A binder for this site on a DUF4298 domain-containing protein from Bacteroidota faces a chemical problem: the surface is largely helical and crowded with charged side chains, with few hydrophobic ones among them. Polar groups that give up water at such an interface need well-placed partners in return. All structures and outcomes here are computed predictions, and none comes from an assay.

Target: MSKEKEILEIERIKESLEYHFDKYKEYKSDAKNASRKKDRDRASDNMVTHAKFIENELYNPLVNSTISNGGQFQFESFWRYVESDLPDYLSKIEALLDQQKSEEEEKKD

Starting nanobody, numbered sequentially rather than by an antibody scheme: QVQLVESGGGLVQAGGSLRLSCAASGALSSLSSVTWFRQAPGKEREFVAAVYFNTGYTTYLPSVKGRFTISRDNAKNTVYLQMSSLKPEDTAVYYCGGKGSSRGSRSGRFDYWGQGTQVTVSS

Folding the sequences together gives this model.
């Protein structure tokens, strides 16, 4: 995979993580606040679905070593800590992208 | 809209120290990150250090880690780069780049740039 294609894939991963994290938080709120148990259960199922999408992206080799400090995610550990750890992972992925050379054309625009 | 202005550059002997400032004309809270880059004559622009404001995460070019420290002062809307144990190879024009709050994910794309400040390290 070319360097340019790797950068684009890392950007896709970051955007996907941001989207699924926003959805995870929305459904977590719904799981707490819905008045009927059926609606809370459905929201909880949706919350878990988005957490699984997050996990899949974090195992991608293009970002995994940056966020894992040389280790690998544990499935149970990830689920327990997604809200506390994912913002830090997103900062590390952004830093990975920023360490690539900047696009000097935008500076001149 | 934010304007960034670098200052604090100059001529210093090897082993010396300088503190660069990246002053923002607006609140730093309108930015998601600030990154220092440098460019020496005939070389490509090089990432030096960054701070990501939502998490406080900082990271550094390996060759400057332990010698340079990035920090911020929100009251003064300024990000600093403290440079210590300077070497002749640190000679470059130093730039700060800022990302707006709504767009932090593009590879190497920065919404705001300063004009740069020259750092020259003599032997």
């Amino acid at each position: 995979m070319s360097k340019e294609k790797e950068i684009l894939e890392i950007e896709r991963i970051k955007e996907s993580l941001e989207y699924h994290f926003d959805k995870y938080k929305e459904y977590k709120s719904d799981a707490k606040n819905a008045s009927r148990k059926k609606d809370r259960d459905r929201a909880s199922d949706n919350m878990v679905t988005h957490a699984k999408f997050i996990e899949n992206e974090l195992y991608n080799p293009l970002v995994n070593s940056t966020i894992s400090n040389g280790g690998q995610f544990q499935f149970e550990s990830f689920w327990r800590y997604v809200e506390s750890d994912l913002p830090d992972y997103l900062s590390k992925i952004e830093a990975l992208l920023d360490q690539q050379k900047s696009e000097e054309e935008e500076k001149k625009d | 809209q934010v304007q960034l202005v670098e200052s604090g550059g100059g001529l210093v002997q090897a082993g010396g120290s300088l503190r660069l400032s990246c002053a923002a004309s607006g609140a730093l809270s309108s930015l998601s990150s600030v990154t220092w880059f440098r460019q020496a004559p005939g070389k490509e622009r090089e990432f030096v250090a960054a701070v990501y404001f939502n998490t406080g995460y900082t990271t550094y070019l390996p060759s400057v880690k332990g010698r340079f420290t990035i920090s911020r002062d929100n009251a003064k809307n300024t990000v600093y780069l403290q440079m210590s144990s300077l070497k002749p190879e640190d000679t470059a024009v130093y730039y700060c780049g800022g990302k707006g709050s709504s767009r932090g994910s593009r590879s190497g794309r920065f919404d705001y740039w300063g004009q740069g400040t020259q750092v020259t390290v003599s032997s």

At the outset, the binder's CDR2 residues Y52, T55 and Y57 lie along the target helix from P87 to D98. In CDR3, K99 forms salt bridges with target E94 and D98, while S107 and F110 rest on target L97 and D98, respectively. Framework F37 and F47 meet target S102 and Q99. Substitutions always refer to the binder, and each design is built on the incumbent, the best so far.

Q: Would S32K hurt the binder's grip on the target?

A: Yes, it is predicted to weaken binding. S32 in CDR1 has no lasting target contact, and the lysine variant cannot be placed reliably, so contacts do not explain the loss. The starting design remains the incumbent.

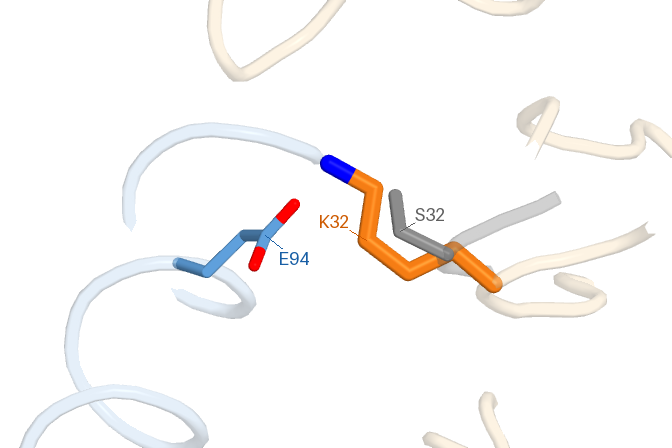
S32K near target E94, with the old side chain gray, the new one orange and target residues blue. Here and below, any dashes link polar atoms that lie close in one sampled model; only those that persist from model to model count as bonds in the text.

Q: If G108R were built, would it beat the incumbent at binding?

A: Most likely, yes, by the prediction. The CDR3 glycine only grazes target L97, D98 and K101. Arginine reaches another helix, packing against target I7 and forming a salt bridge with E11. Its long stem and positive tip seem to suit a hydrophobic residue beside an acid. This design becomes the incumbent.

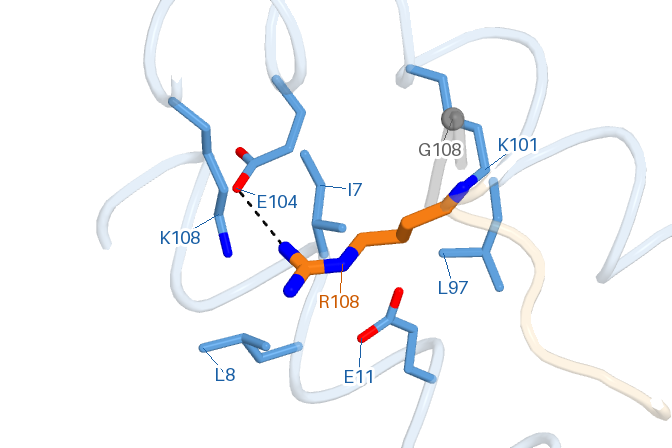
G108R with target I7, E11, L97 and K101.

Q: How do Y52R and R109S together alter the interaction?

A: The predicted interaction is greatly diminished. Y52 packs against target S91, E94 and A95 and hydrogen-bonds to D98, whereas R109 in CDR3 has no steady partner. The variant has no dependable pose. Losing the ring is a plausible cause, though the pair cannot be separated.

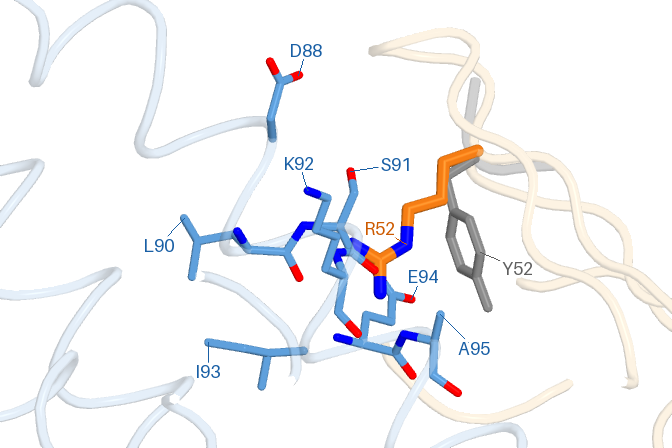
Y52R overlaid on the earlier pose, with target S91, E94 and A95.

Q: How would binding shift with S105G and R108G?

A: It is expected to weaken. S105 in CDR3 loses its faint touch on target K14, E15 and E18. Position 108 trades the I7 packing and E11 salt bridge for a backbone hydrogen bond to target D98, probably the costlier change. The binder shifts, gaining framework contacts with target S102 and E106 but losing F47's packing on D98.

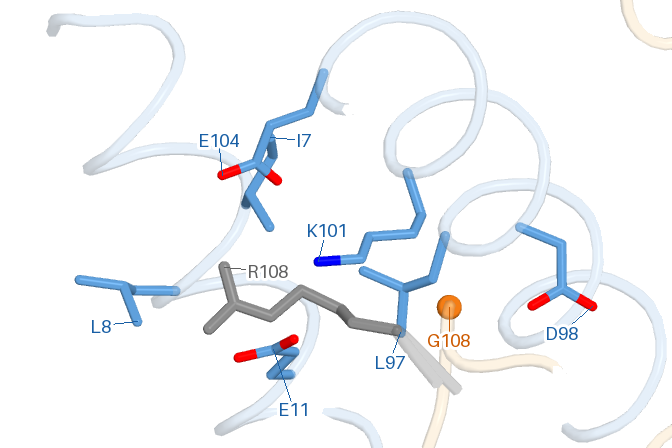
R108G with target I7, E11 and D98.

Q: Would F110N hurt the grip?

A: Yes, predicted binding is much weaker. Phenylalanine packs on target D98, while asparagine instead hydrogen-bonds to target K101 and, through its backbone, E106. Binder W113 gains packing on E106, but S107 leaves target L97. The new polar contacts apparently cannot replace a broad ring.

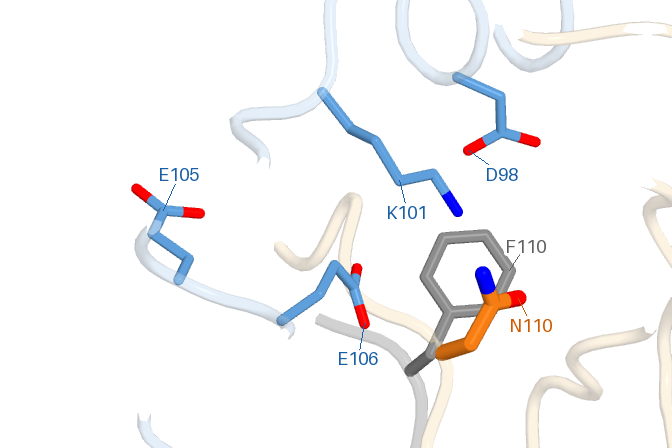
F110N with target D98, K101 and E106.

Q: Would a design with S33K and Y57R beat the incumbent?

A: Probably not; it is predicted to fall far short. S33 in CDR1 brushes target E94, and Y57 lies against target S91 and K92. No reliable pose emerges. Arginine may be unwelcome beside that lysine, but either substitution could be responsible.

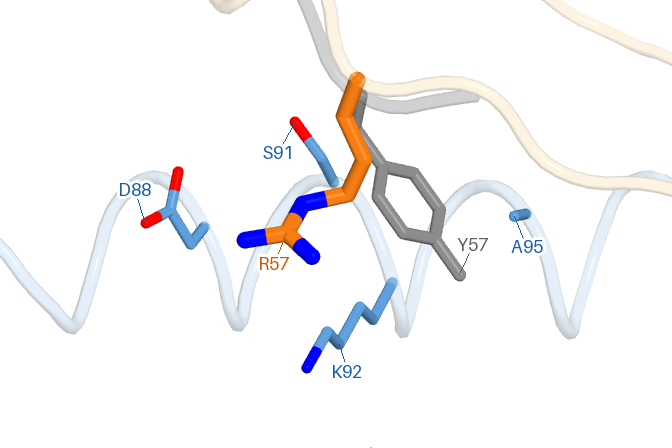
Y57R overlaid on the earlier pose, with target S91, K92 and A95.

Q: How does S107P alter the interaction?

A: It leaves predicted binding essentially unaltered. Proline keeps serine's packing on target L97 and adds K14. Binder Y57 gains target A95, and R108 gains a backbone hydrogen bond to D98. The loop seems to tolerate the rigid ring without profiting, so serine stays.

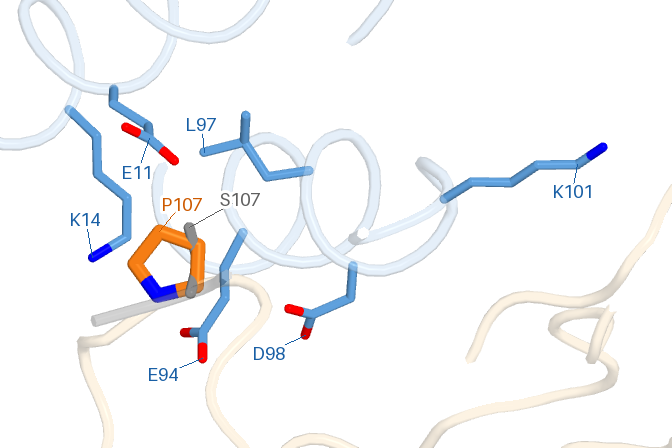
S107P with target K14 and L97.

Q: How would binding shift with T35Q?

A: It is expected to weaken sharply. T35, in CDR1, only skims target D98, and the glutamine variant has no convincing pose. A longer side chain may not fit there, though so faint a contact explains little.

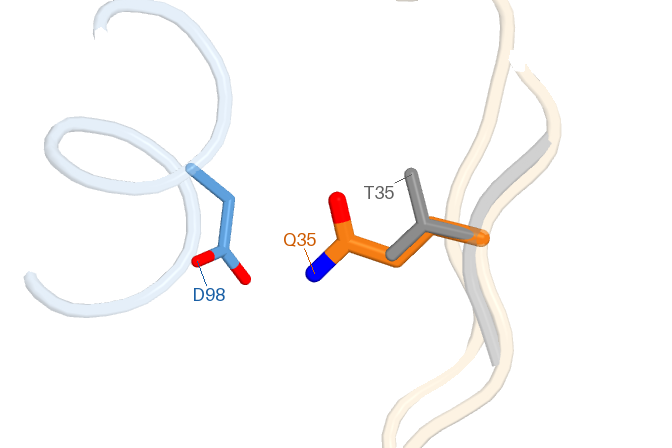
T35Q overlaid on the earlier pose, with target D98.

Q: Would S105F hurt the grip?

A: No, predicted binding holds roughly steady. Where serine grazes target K14, E15 and E18, phenylalanine packs on E15. Binder R103 gains a salt bridge with target D22 and Y57 reaches A95, but S107 loses L97. These changes may cancel, and the incumbent stays.

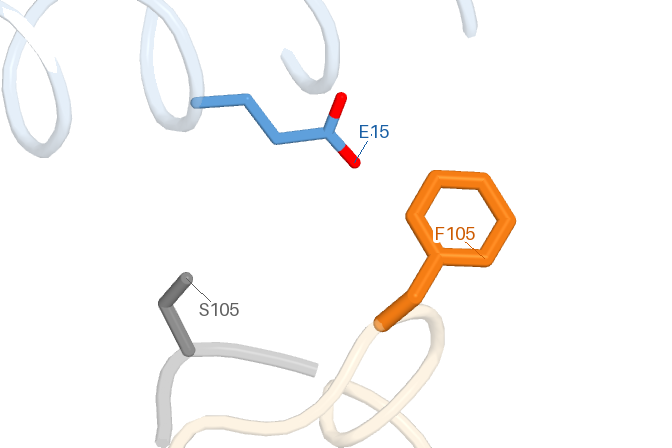
S105F beside target E15, with the old binder overlaid on the new pose.

Q: If Y52S were built, would it beat the incumbent?

A: Probably not; it falls far short in the prediction, with no trustworthy pose. Serine keeps a hydroxyl but is likely too short to cover target S91, E94 and A95 or reach D98. This lone substitution shows that position 52 matters by itself.

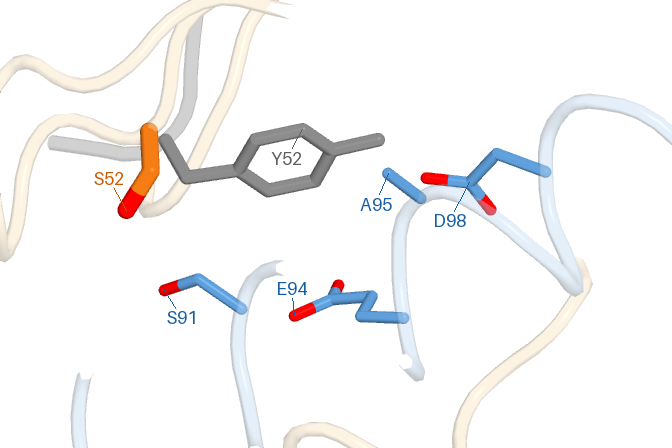
Y52S overlaid on the earlier pose, with target S91, E94, A95 and D98.

Q: How does T55V alter the interaction?

A: The modelled interaction is greatly diminished. Threonine packs on target P87 and S91 and hydrogen-bonds to S91. Valine, similar in shape but lacking the hydroxyl, packs on P87 and D88 and loses S91. Binder S107 also leaves target L97. The hydrogen bond probably helps seat CDR2.

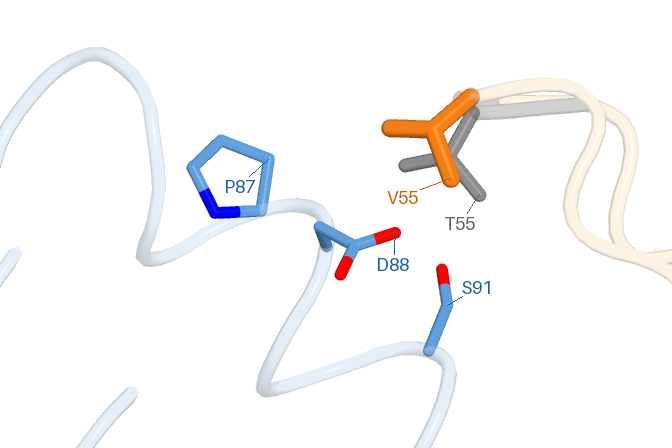
T55V with target P87, D88 and S91.

Q: How would binding shift with G104Y and F110W?

A: It is predicted to strengthen. In CDR3, G104 has no steady contact and tyrosine just brushes target D22, while tryptophan keeps phenylalanine's packing on D98 with a larger ring. Binder R103 gains a salt bridge with target D22, and T55 and Y57 add packing on D88 and A95. Neither substitution can be credited alone, and both pass into the new incumbent.

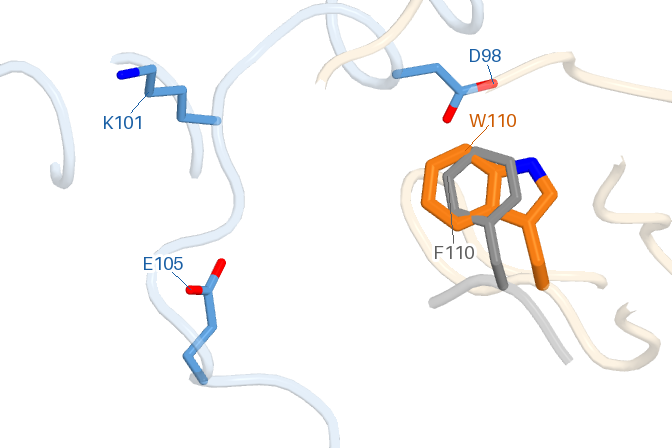
F110W with target D98, K101 and E105.

Q: Would R106T with R109W hurt the grip?

A: Yes, predicted binding drops steeply, and no reliable pose is found. Neither CDR3 arginine has a steady target contact, so the cause is unclear. They might shape the loop or offer general attraction to the target's acids.

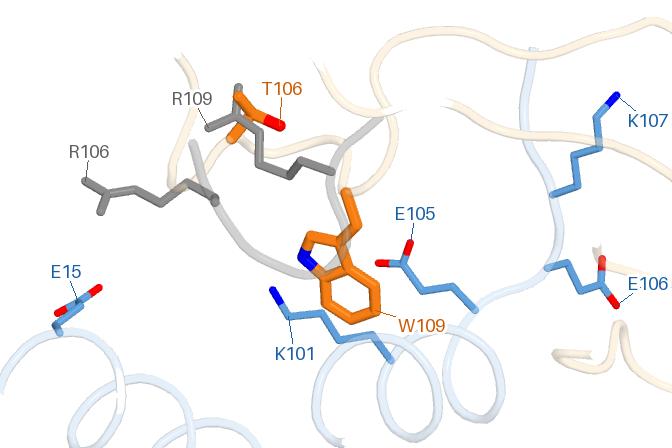
R106T and R109W with target E15, K101, E105 and E106.

Q: Would a design with S101A and S107P beat the incumbent?

A: Probably not; they are predicted to be about even. Binder position 101, in CDR3, has no lasting contact as serine or alanine. Proline again keeps target L97 and adds K14 without evident benefit. Neither substitution is kept.

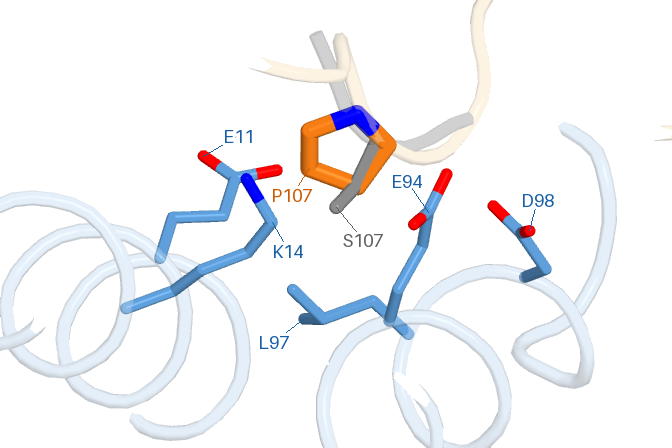
S107P with target K14, E94 and L97.

Q: How do T59D and R108K alter the interaction?

A: The computed interaction is greatly diminished, with no dependable pose. T59 in CDR2 hydrogen-bonds to target Q99. R108 by now packs on target I7 and L97, pairs with E11, and makes backbone-mediated hydrogen bonds with D98 and K101. Lysine keeps the charge but has fewer hydrogen-bond donors, and aspartate brings an acid toward an acid-rich helix. Either might be at fault.

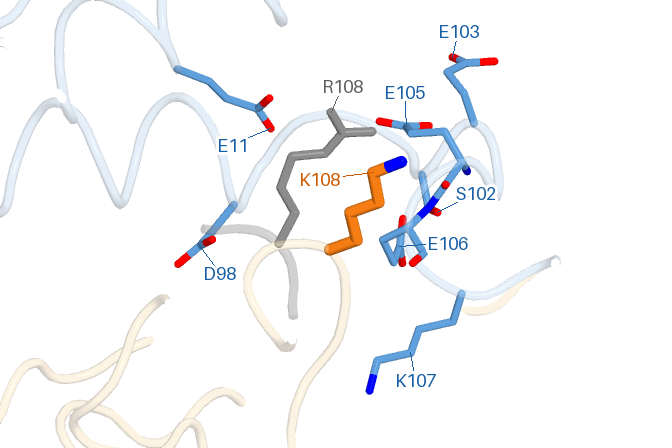
R108K overlaid on the earlier pose, with target E11 and D98.

Q: How would binding shift with S105Y and R109Y?

A: It is expected to weaken greatly. Position 105 loses its light touch on target K14, while 109, previously unpartnered, packs on target E105. The pose moves: binder R108 gains contacts with target E11 and K101, but binder K99 nears the like-charged K101. The R103 salt bridge to target D22 disappears, as does packing on D88 and L97 by T55 and S107. The displacement seems to outweigh the gains.

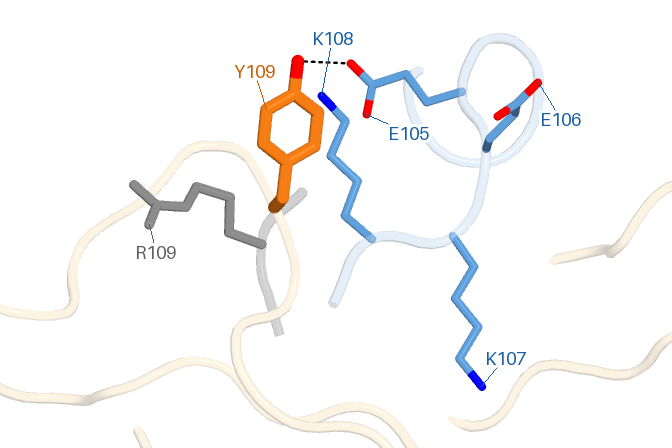
R109Y with target E105, E106 and K107.

Q: Would Y57F with R108G hurt the grip?

A: Yes, it is predicted to weaken binding. Phenylalanine preserves tyrosine's packing on target S91, K92 and A95. Glycine retains only the backbone hydrogen bond to target D98, and the binder shifts, with framework E44 meeting target E106 and S107 bonding to K101. The missing arginine is the likelier cause.

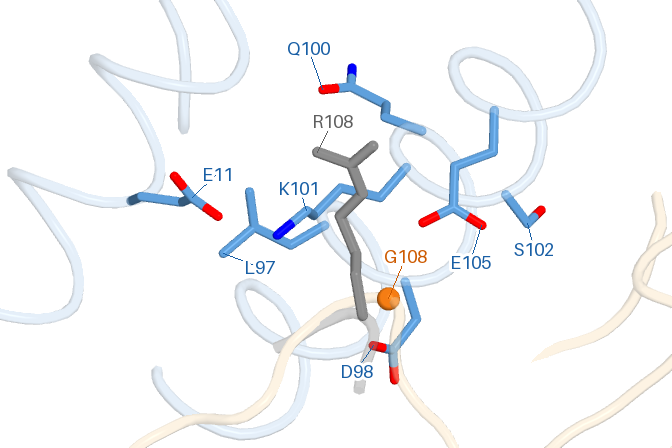
R108G with target E11, L97, D98 and K101.

Q: Would a design with T55N and R109K beat the incumbent?

A: Probably not; predicted binding is far poorer, and the pose is unresolved. T55 packs on target P87, D88 and S91 and hydrogen-bonds to S91, an arrangement that asparagine, though polar, may not reproduce. R109 has no steady partner, but its replacement could also contribute.

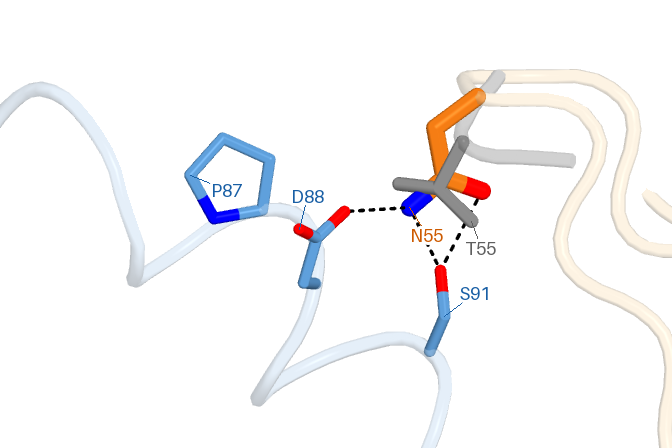
T55N with target P87, D88 and S91.

Q: How does Y57N alter the interaction?

A: The predicted interaction is greatly diminished, with no convincing pose. Tyrosine spreads across target S91, K92 and A95, which a small amide probably cannot cover. Since phenylalanine keeps those contacts, the ring appears to be the useful part.

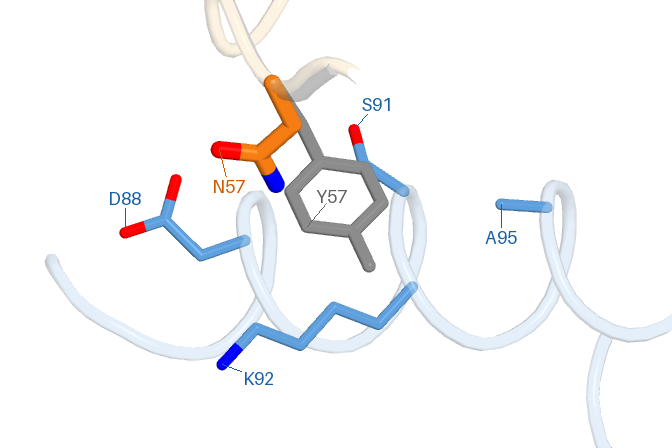
Y57N overlaid on the earlier pose, with target S91, K92 and A95.

The best design overall carries G104Y, G108R and F110W. It is predicted to bind far better than the start, and its modelled interface is moderately confident.

Final sequence: QVQLVESGGGLVQAGGSLRLSCAASGALSSLSSVTWFRQAPGKEREFVAAVYFNTGYTTYLPSVKGRFTISRDNAKNTVYLQMSSLKPEDTAVYYCGGKGSSRYSRSRRWDYWGQGTQVTVSS

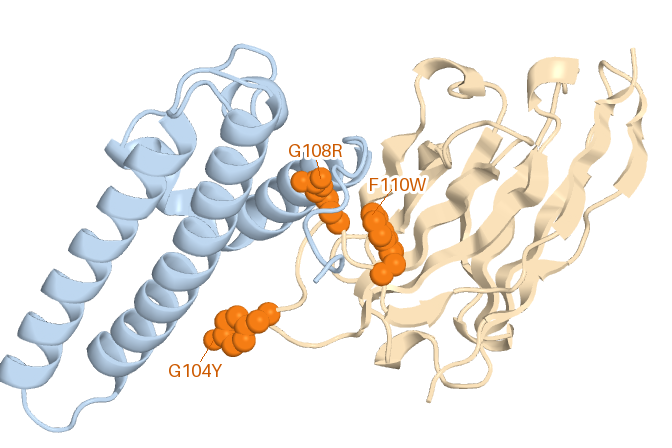
The final complex, with the target pale blue, the binder pale orange and side chains that differ from the start as orange spheres.

The predictions favor a binder that lays rings along the target's S91 to D98 stretch: tyrosine at 52, tyrosine at 57, and a large aromatic at 110, best of all tryptophan in company with Y104. They favor threonine at 55 for its hydrogen bond to target S91, and arginine at 108 to reach target I7 and E11. Binder K99 and R103 supply salt bridges to target E94, D98 and D22, while T59 and framework E44 meet target Q99 and K101, though none of these is tested alone.

The predictions argue against small polar replacements for the rings, valine at 55, and longer side chains such as lysine at 32 or glutamine at 35. Every design replacing R109 fares badly, but always alongside another substitution, so keeping it is a precaution. Positive charge needs a specific acidic partner, and extra contacts, as with P107 or F105, do not by themselves improve predicted binding.